The target is a bacterial Rho termination factor-like N-terminal domain-containing protein.

Target sequence: MDYTYADLKKKNVADLREIAKAEGIQGYSQLNKEHLLEKICNELNIDMHVHHEVVGVDKKAIKQKIKDLKKKRDELIAAKNYDELAKVRRQIKRMKNRLRRAMV

Starting nanobody, numbered sequentially along the chain: EVQLVESGGGVVQPGRSLRLSCAASGFSIDIFATHWVRQAPGKGLEWIGNIHHSGKTDYNPSLKSLVTISRDDSTNTLYLQMNSLRAEDTAIYYCARSLSIRSSSDPGYMKYWGKGTLVTVSS

Predicted starting complex, target first:
Amino acid sequence: MDYTYADLKKKNVADLREIAKAEGIQGYSQLNKEHLLEKICNELNIDMHVHHEVVGVDKKAIKQKIKDLKKKRDELIAAKNYDELAKVRRQIKRMKNRLRRAMV
Amino acid sequence: EVQLVESGGGVVQPGRSLRLSCAASGFSIDIFATHWVRQAPGKGLEWIGNIHHSGKTDYNPSLKSLVTISRDDSTNTLYLQMNSLRAEDTAIYYCARSLSIRSSSDPGYMKYWGKGTLVTVSS
């Protein structure tokens, strides 16, 4: 079980400094908690934008993503770019499956 | 300085239980996942399981019914409870920590190792 943004956000600044030291992050001792948290997440590629999804599923965000992908799909059809179209269709299917699983 | 010290090994009869301890220093076991790994004579390393920063545990599916991992944050100590021991459980038992806060069951990702404690299961 890896750290999420929510897990890191709950840590105090001393704990975050211990993490930064172990991960080889430079300049951590001069950062406040918010900047340190951001730096750790950036270095470890931890997504700060979807931390609510660790606790639950944001149906509105999933629906918006599907809408954006369908727009891209229509552009790729018009451009006859069938290789990229296949990738986008798979992404739409995965997002629709996520939405179906989240519907209670 | 990161150090891990195992204890509690010895000779035990088949069917008995044994609890191993791992005293950790130089890091906090509630921040970094810690692992138990064993090596039977002439065999490779076998991951037993871990305890995550959250306190949740993961186990090697083949060993899950035989082992329990726990920790005591106040003493920074990791434990391995083993039940119904068999001759094939004879091994050197190590506690280990990865270099990163990212967890992995692959022993190749573990940088810090104790010296190990020998468990011999013999009738």

All structures and binding outcomes described here come from computation, and none has been measured.

The first mutant, Ser28→Lys + Ser54→Asn, comes out ahead of the starting nanobody in the prediction and becomes the current lead. In CDR1, Ser28 hydrogen-bonds to the target's Glu18, whereas the longer, positively charged lysine forms a salt bridge with the target's Asp15. CDR2 residue 54 only grazes target Met1 in either form, and binder Ser103 loses its backbone hydrogen bond to target Asp2. The new charge pair is a plausible source of the gain, but neither substitution is tested alone.

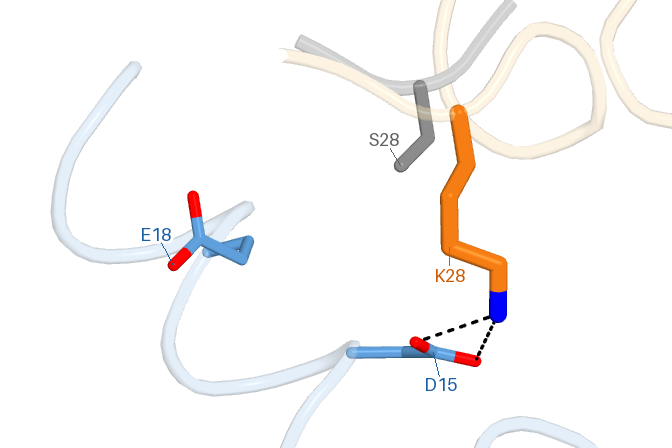
Ser28→Lys beside target Asp15 and Glu18, with the old side chain in gray, the new one in orange and target residues in blue. In every panel, a dashed line is a polar contact in that particular model; the discussion ignores those that don't recur across predictions.

Asp30→Ser + Lys56→Ser finishes about level with the current lead and is not kept. CDR1 residue 30 hydrogen-bonds to target Lys11 through its backbone, which serine can do as well as aspartate. In CDR2, shortening Lys56 gives up most of its contact with target Met1, at no evident cost to the double mutant.

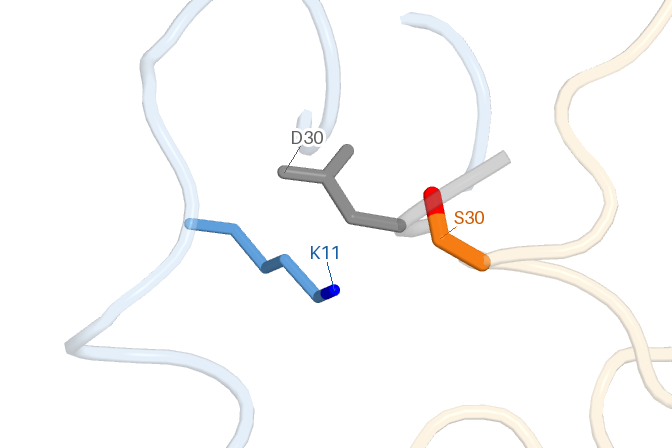
Asp30→Ser, shown with target Lys11.

With Ile101→Leu, the nanobody is less likely to bind, by the model. Ile101 of CDR3 rests against target Tyr3, Ile19, Glu23 and Leu44, and its backbone hydrogen-bonds to Glu23. The mutant cannot be placed reliably, so its contacts are unknown. Leucine has the same size but branches farther from the backbone, which suggests that this largely hydrophobic patch is sensitive to shape.

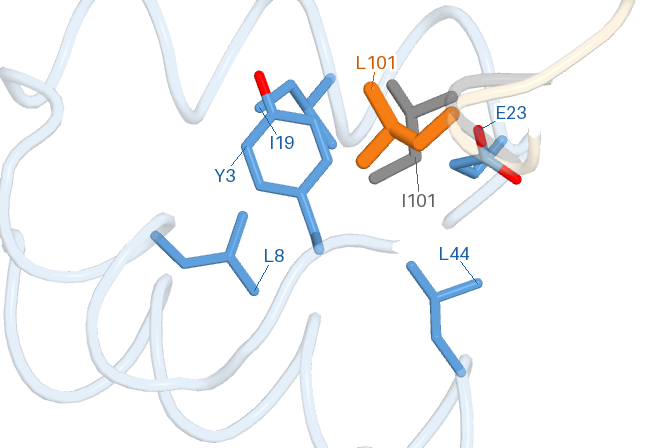
Ile101→Leu laid onto the earlier design's pose, among target Tyr3, Leu8, Ile19, Glu23 and Leu44.

Asp30→Glu leaves the prediction essentially unchanged, and the current lead stands. The side chain grows by a methylene group and keeps its charge, while the backbone hydrogen bond to target Lys11 persists. As with serine, the tolerance fits a contact made by the main chain.

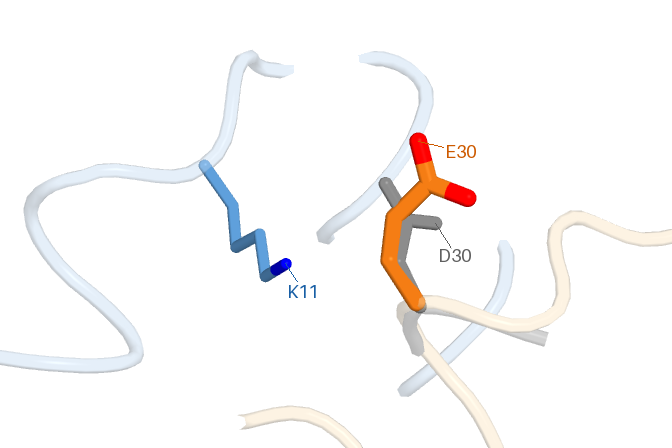
Asp30→Glu next to target Lys11.

The CDR2 substitution His53→Val comes out behind in the prediction. The histidine ring lies against target Tyr3 and Asp7, and the model finds no dependable arrangement for the mutant. A flat, polar ring probably suits these aromatic and acidic neighbours better than a short aliphatic branch does.

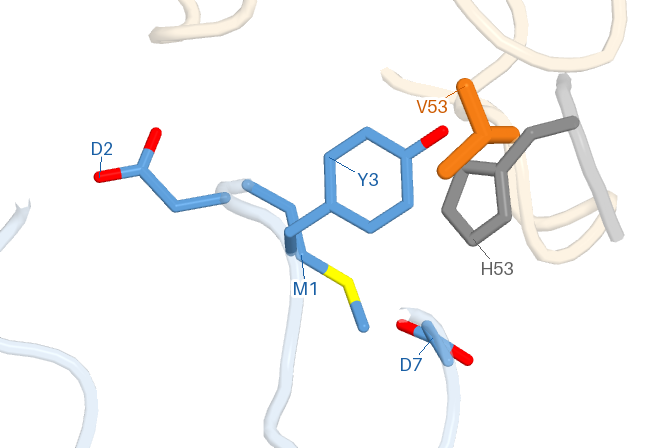
His53→Val with target Met1, Asp2, Tyr3 and Asp7.

Ile101→Val makes binding more likely, by the model, and is carried forward into the current lead. Valine keeps isoleucine's branching next to the backbone but is a carbon shorter. It still meets target Tyr3, Ile19 and Leu44 and retains the backbone hydrogen bond to Glu23, although it no longer presses against that glutamate. Nearby, binder Ser103 gains backbone and side-chain hydrogen bonds with target Asp2. The smaller residue may let CDR3 settle more comfortably against the target's N-terminus.

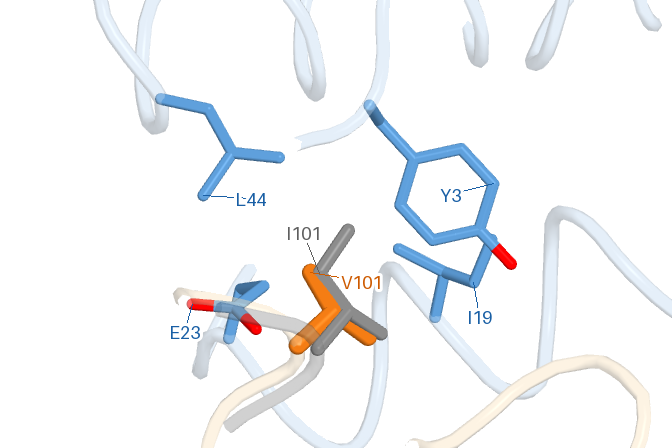
Ile101→Val among target Tyr3, Ile19, Glu23 and Leu44.

Ile31→Phe falls far behind the current lead in the prediction. Ile31 of CDR1 sits against target Asp15 and Ile19, with a backbone hydrogen bond to Tyr3. Phenylalanine keeps these contacts and also reaches target Lys11 and Glu18. However, binder Asp30 loses its bond to Lys11, binder Val101 trades contact with Ile19 for Glu23, and binder Ser103 loses its bond to the backbone of target Asp2. The ring appears to make room for itself at its neighbours' expense.

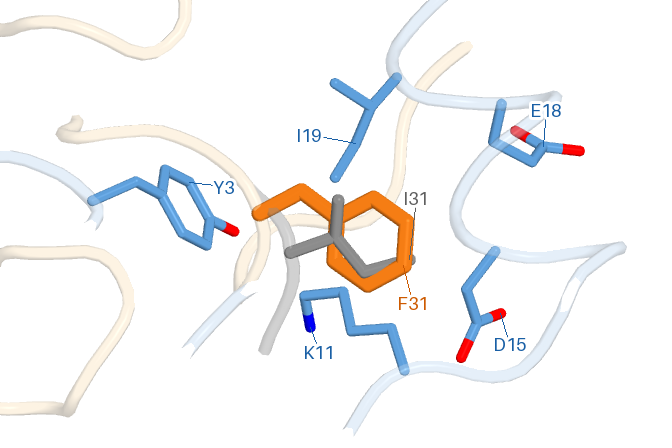
Ile31→Phe with target Tyr3, Lys11, Asp15, Glu18 and Ile19.

His53→Val, now made in the design carrying Val101, is far less likely to bind, by the model. The ring that meets target Tyr3 and Asp7 is again removed, and again no trustworthy complex emerges. A setback in both backgrounds strengthens the inference that valine cannot supply the packing of histidine here.

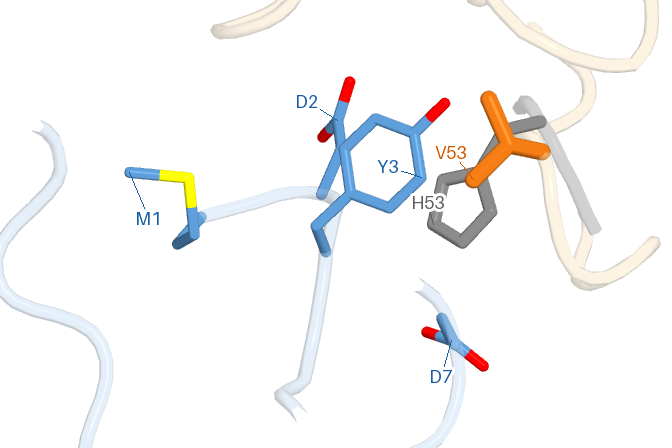
His53→Val, drawn near target Met1, Asp2, Tyr3 and Asp7.

The prediction puts Ser103→Met, in CDR3, behind the current lead. Serine lies against target Met1 and hydrogen-bonds to the backbones of Met1 and Asp2, as well as to the Asp2 side chain. Methionine makes only glancing contact with either residue. It is longer and has no hydroxyl, so it probably cannot sustain this close polar network.

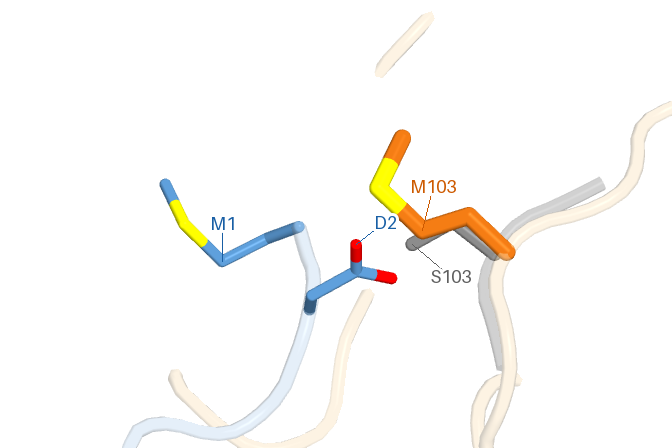
Ser103→Met beside target Met1 and Asp2.

Lys56→Leu + Arg102→Ser lowers the modelled likelihood of binding. Leu56 only brushes target Met1, on which the lysine rests. In CDR3, Arg102 lies along target Leu44 and hydrogen-bonds to the backbone of Glu43, whereas serine finds no lasting partner. Binder Ser100 also loses its hydrogen bond to target Glu23, and binder Ser103 loses backbone-mediated bonds with target Asp2. Removing the arginine may loosen the loop, although the effects of the two substitutions cannot be separated.

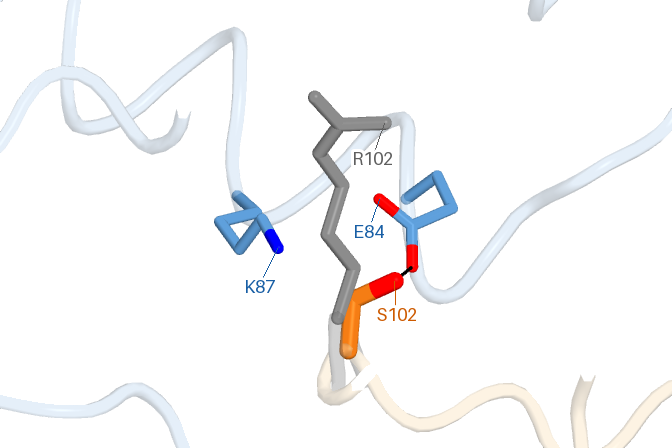
Arg102→Ser, with the old binder laid onto the new pose and target Glu84 and Lys87 drawn.

The mutant Ile31→Tyr + Arg102→Ile comes out far behind in the prediction. It puts a large ring where isoleucine meets target Asp15 and Ile19, and removes the arginine that reaches target Glu43 and Leu44. Its placement is too uncertain for new contacts to be read. Crowding at position 31 would agree with the phenylalanine result, but either substitution could be responsible.

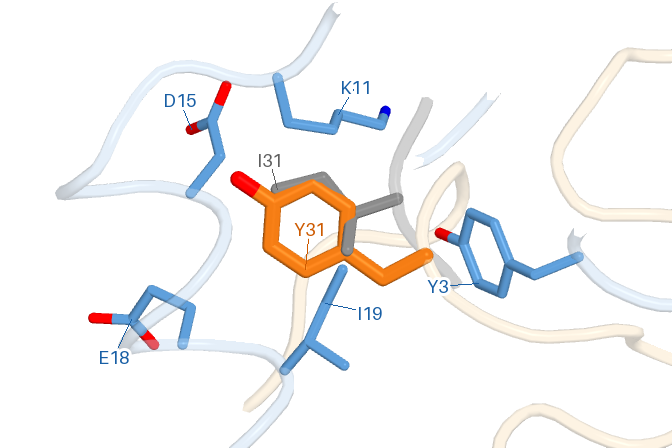
Ile31→Tyr among target Tyr3, Lys11, Asp15, Glu18 and Ile19.

By the model, Arg102→Tyr is much less likely to bind than the current lead. In place of arginine's contacts with target Glu43 and Leu44, tyrosine leans on target Arg94 and hydrogen-bonds to target Asn97, far along the chain. Binder Val101 loses Leu44 and picks up target Glu23, while binder Ser103 loses hydrogen bonds to target Met1 and Asp2. The new contacts apparently do not compensate for the disturbed seating of CDR3.

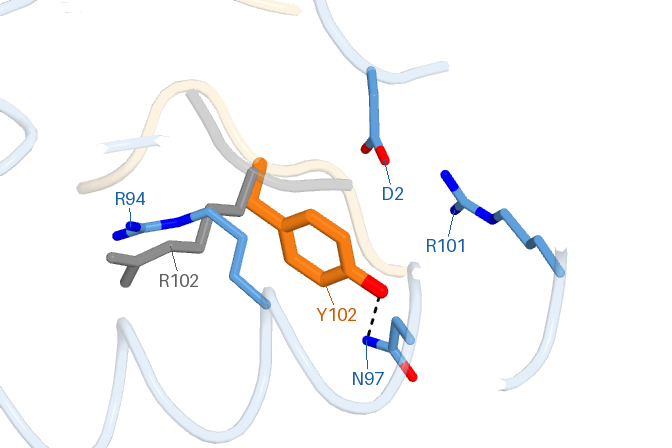
Arg102→Tyr, with the old binder laid onto the new pose, near target Asp2, Arg94, Asn97 and Arg101.

Lys56→Gly makes no appreciable difference to the prediction and is not adopted. Glycine gives up the lysine's contact with target Met1, and binder Ser103 loses its hydrogen bond to the backbone of target Asp2. Together with the earlier serine at position 56, this suggests that the lysine contributes little despite touching the target.

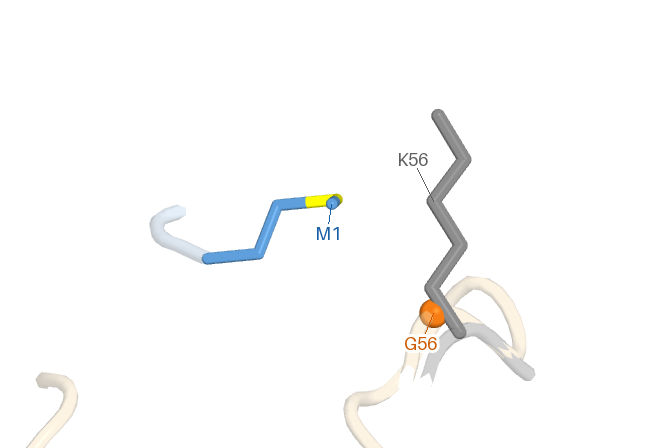
Lys56→Gly beside target Met1.

Leu99→Val, in CDR3, comes out roughly even with the current lead, which stays in place. Both side chains merely skim target Ala22, so trimming the leucine presumably sacrifices little hydrophobic contact.

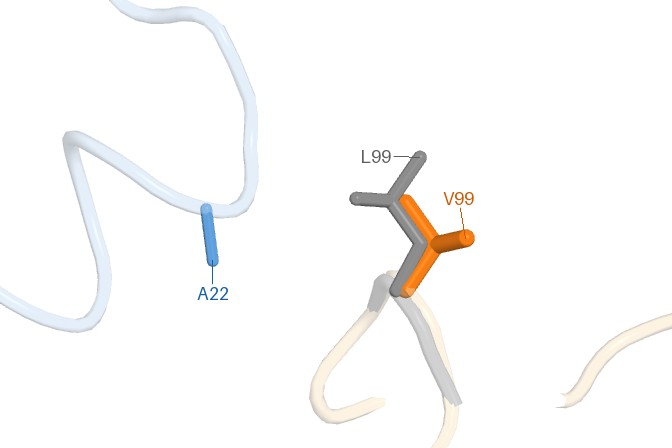
Leu99→Val near target Ala22.

With Phe32→Trp, the design drops far behind in the prediction. Phe32 of CDR1 rests on Ala22 in a target helix, and the model cannot settle on a binding geometry for the mutant. Alanine's small side chain lets a ring approach the helix closely, and the larger indole may not fit the same space.

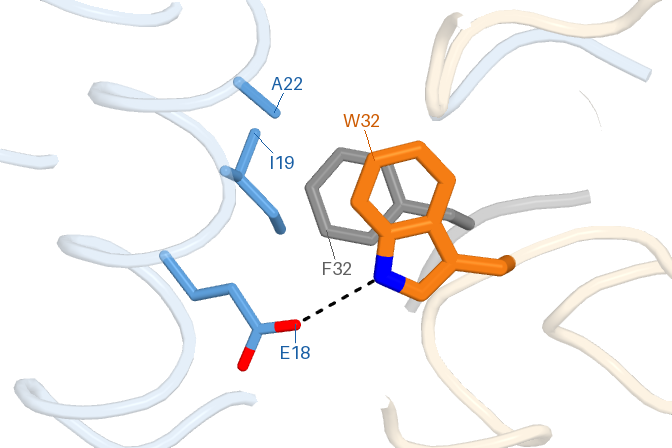
Phe32→Trp with target Glu18, Ile19 and Ala22.

Ile31→Met yields a nanobody that the model considers less likely to bind. Methionine preserves the backbone hydrogen bond to target Tyr3 and the packing against Asp15 and Ile19, but binder Asp30 loses its bond to target Lys11. The same loss accompanies phenylalanine, suggesting that compact, branched isoleucine holds this stretch of CDR1 in place better than longer residues do.

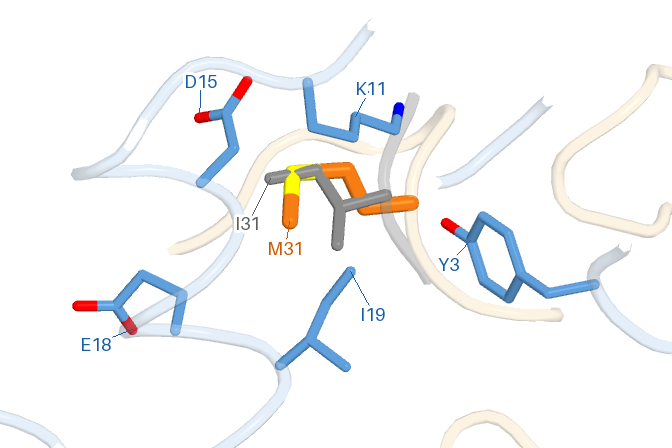
Ile31→Met, shown with target Tyr3, Lys11, Asp15, Glu18 and Ile19.

The prediction places Val101→Phe + Arg102→Tyr far behind the current lead. Aromatic rings replace both the valine that fits against target Tyr3, Ile19 and Leu44 and the arginine that reaches target Glu43, and no reliable complex is obtained. Phenylalanine may overfill the valine's site, but Arg102→Tyr causes a large setback alone, so the cost of Phe101 remains unknown.

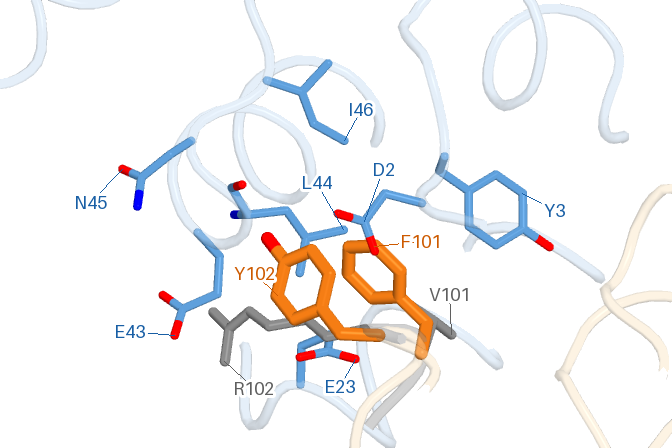
Val101→Phe + Arg102→Tyr laid onto the earlier design's pose, with target Asp2, Tyr3, Glu23 and Glu43 through Ile46.

Leu99→Lys comes out ahead in the prediction and joins the current lead. Like leucine and valine before it, lysine has only marginal contact with target Ala22, so direct contacts do not explain the gain. Longer-range attraction to acidic target residues such as Glu23 is possible, but no salt bridge is seen.

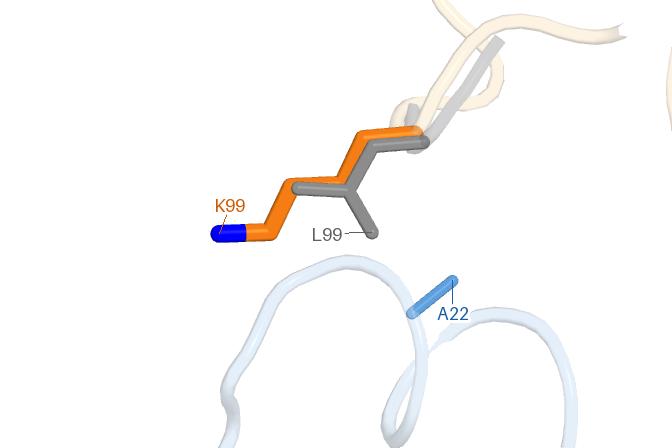
Leu99→Lys next to target Ala22.

The best design overall carries Ser28→Lys + Ser54→Asn + Leu99→Lys + Ile101→Val. It comes out far ahead of the starting nanobody in the prediction, and its interface is modelled with moderate confidence.

Final sequence: EVQLVESGGGVVQPGRSLRLSCAASGFKIDIFATHWVRQAPGKGLEWIGNIHHNGKTDYNPSLKSLVTISRDDSTNTLYLQMNSLRAEDTAIYYCARSKSVRSSSDPGYMKYWGKGTLVTVSS

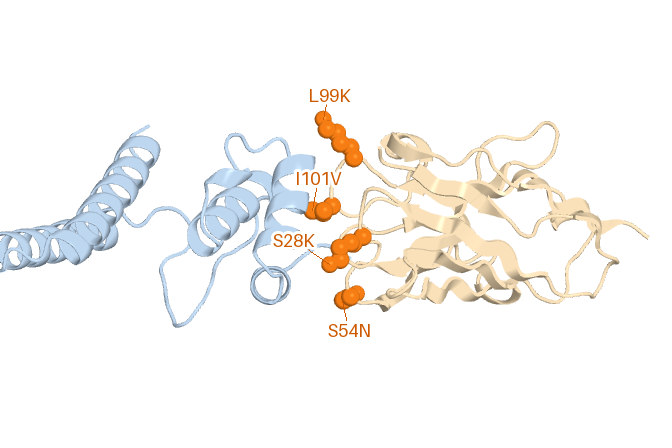
The whole final complex, with the target in pale blue, the binder in pale orange and side chains that differ from the start as orange spheres.

Against this target, the predictions favor compact, branched hydrophobic side chains around target Tyr3, Ile19 and Leu44, namely isoleucine at binder position 31 and valine at 101. They favor keeping binder Phe32 against target Glu18 and Ala22, binder His53 against target Tyr3 and Asp7, and binder Arg102 along target Leu44. Position 103 is best served by small, polar serine, which hydrogen-bonds to target Met1 and Asp2. Binder His52 and Ser100 add hydrogen bonds to target Met1 and Glu23 respectively, although neither is varied.

At the edges, the predictions favor lysine at binder position 99, and the pairing of Asn54 with a Lys28 that reaches target Asp15. Binder positions 30 and 56 appear tolerant, accepting serine or glutamate and serine or glycine respectively. The substitutions to avoid, by the model, are longer or bulkier side chains at 31, 32 and 103, leucine at 101, valine at 53 and tyrosine at 102, along with new contacts bought at the expense of the surrounding packing and hydrogen bonds.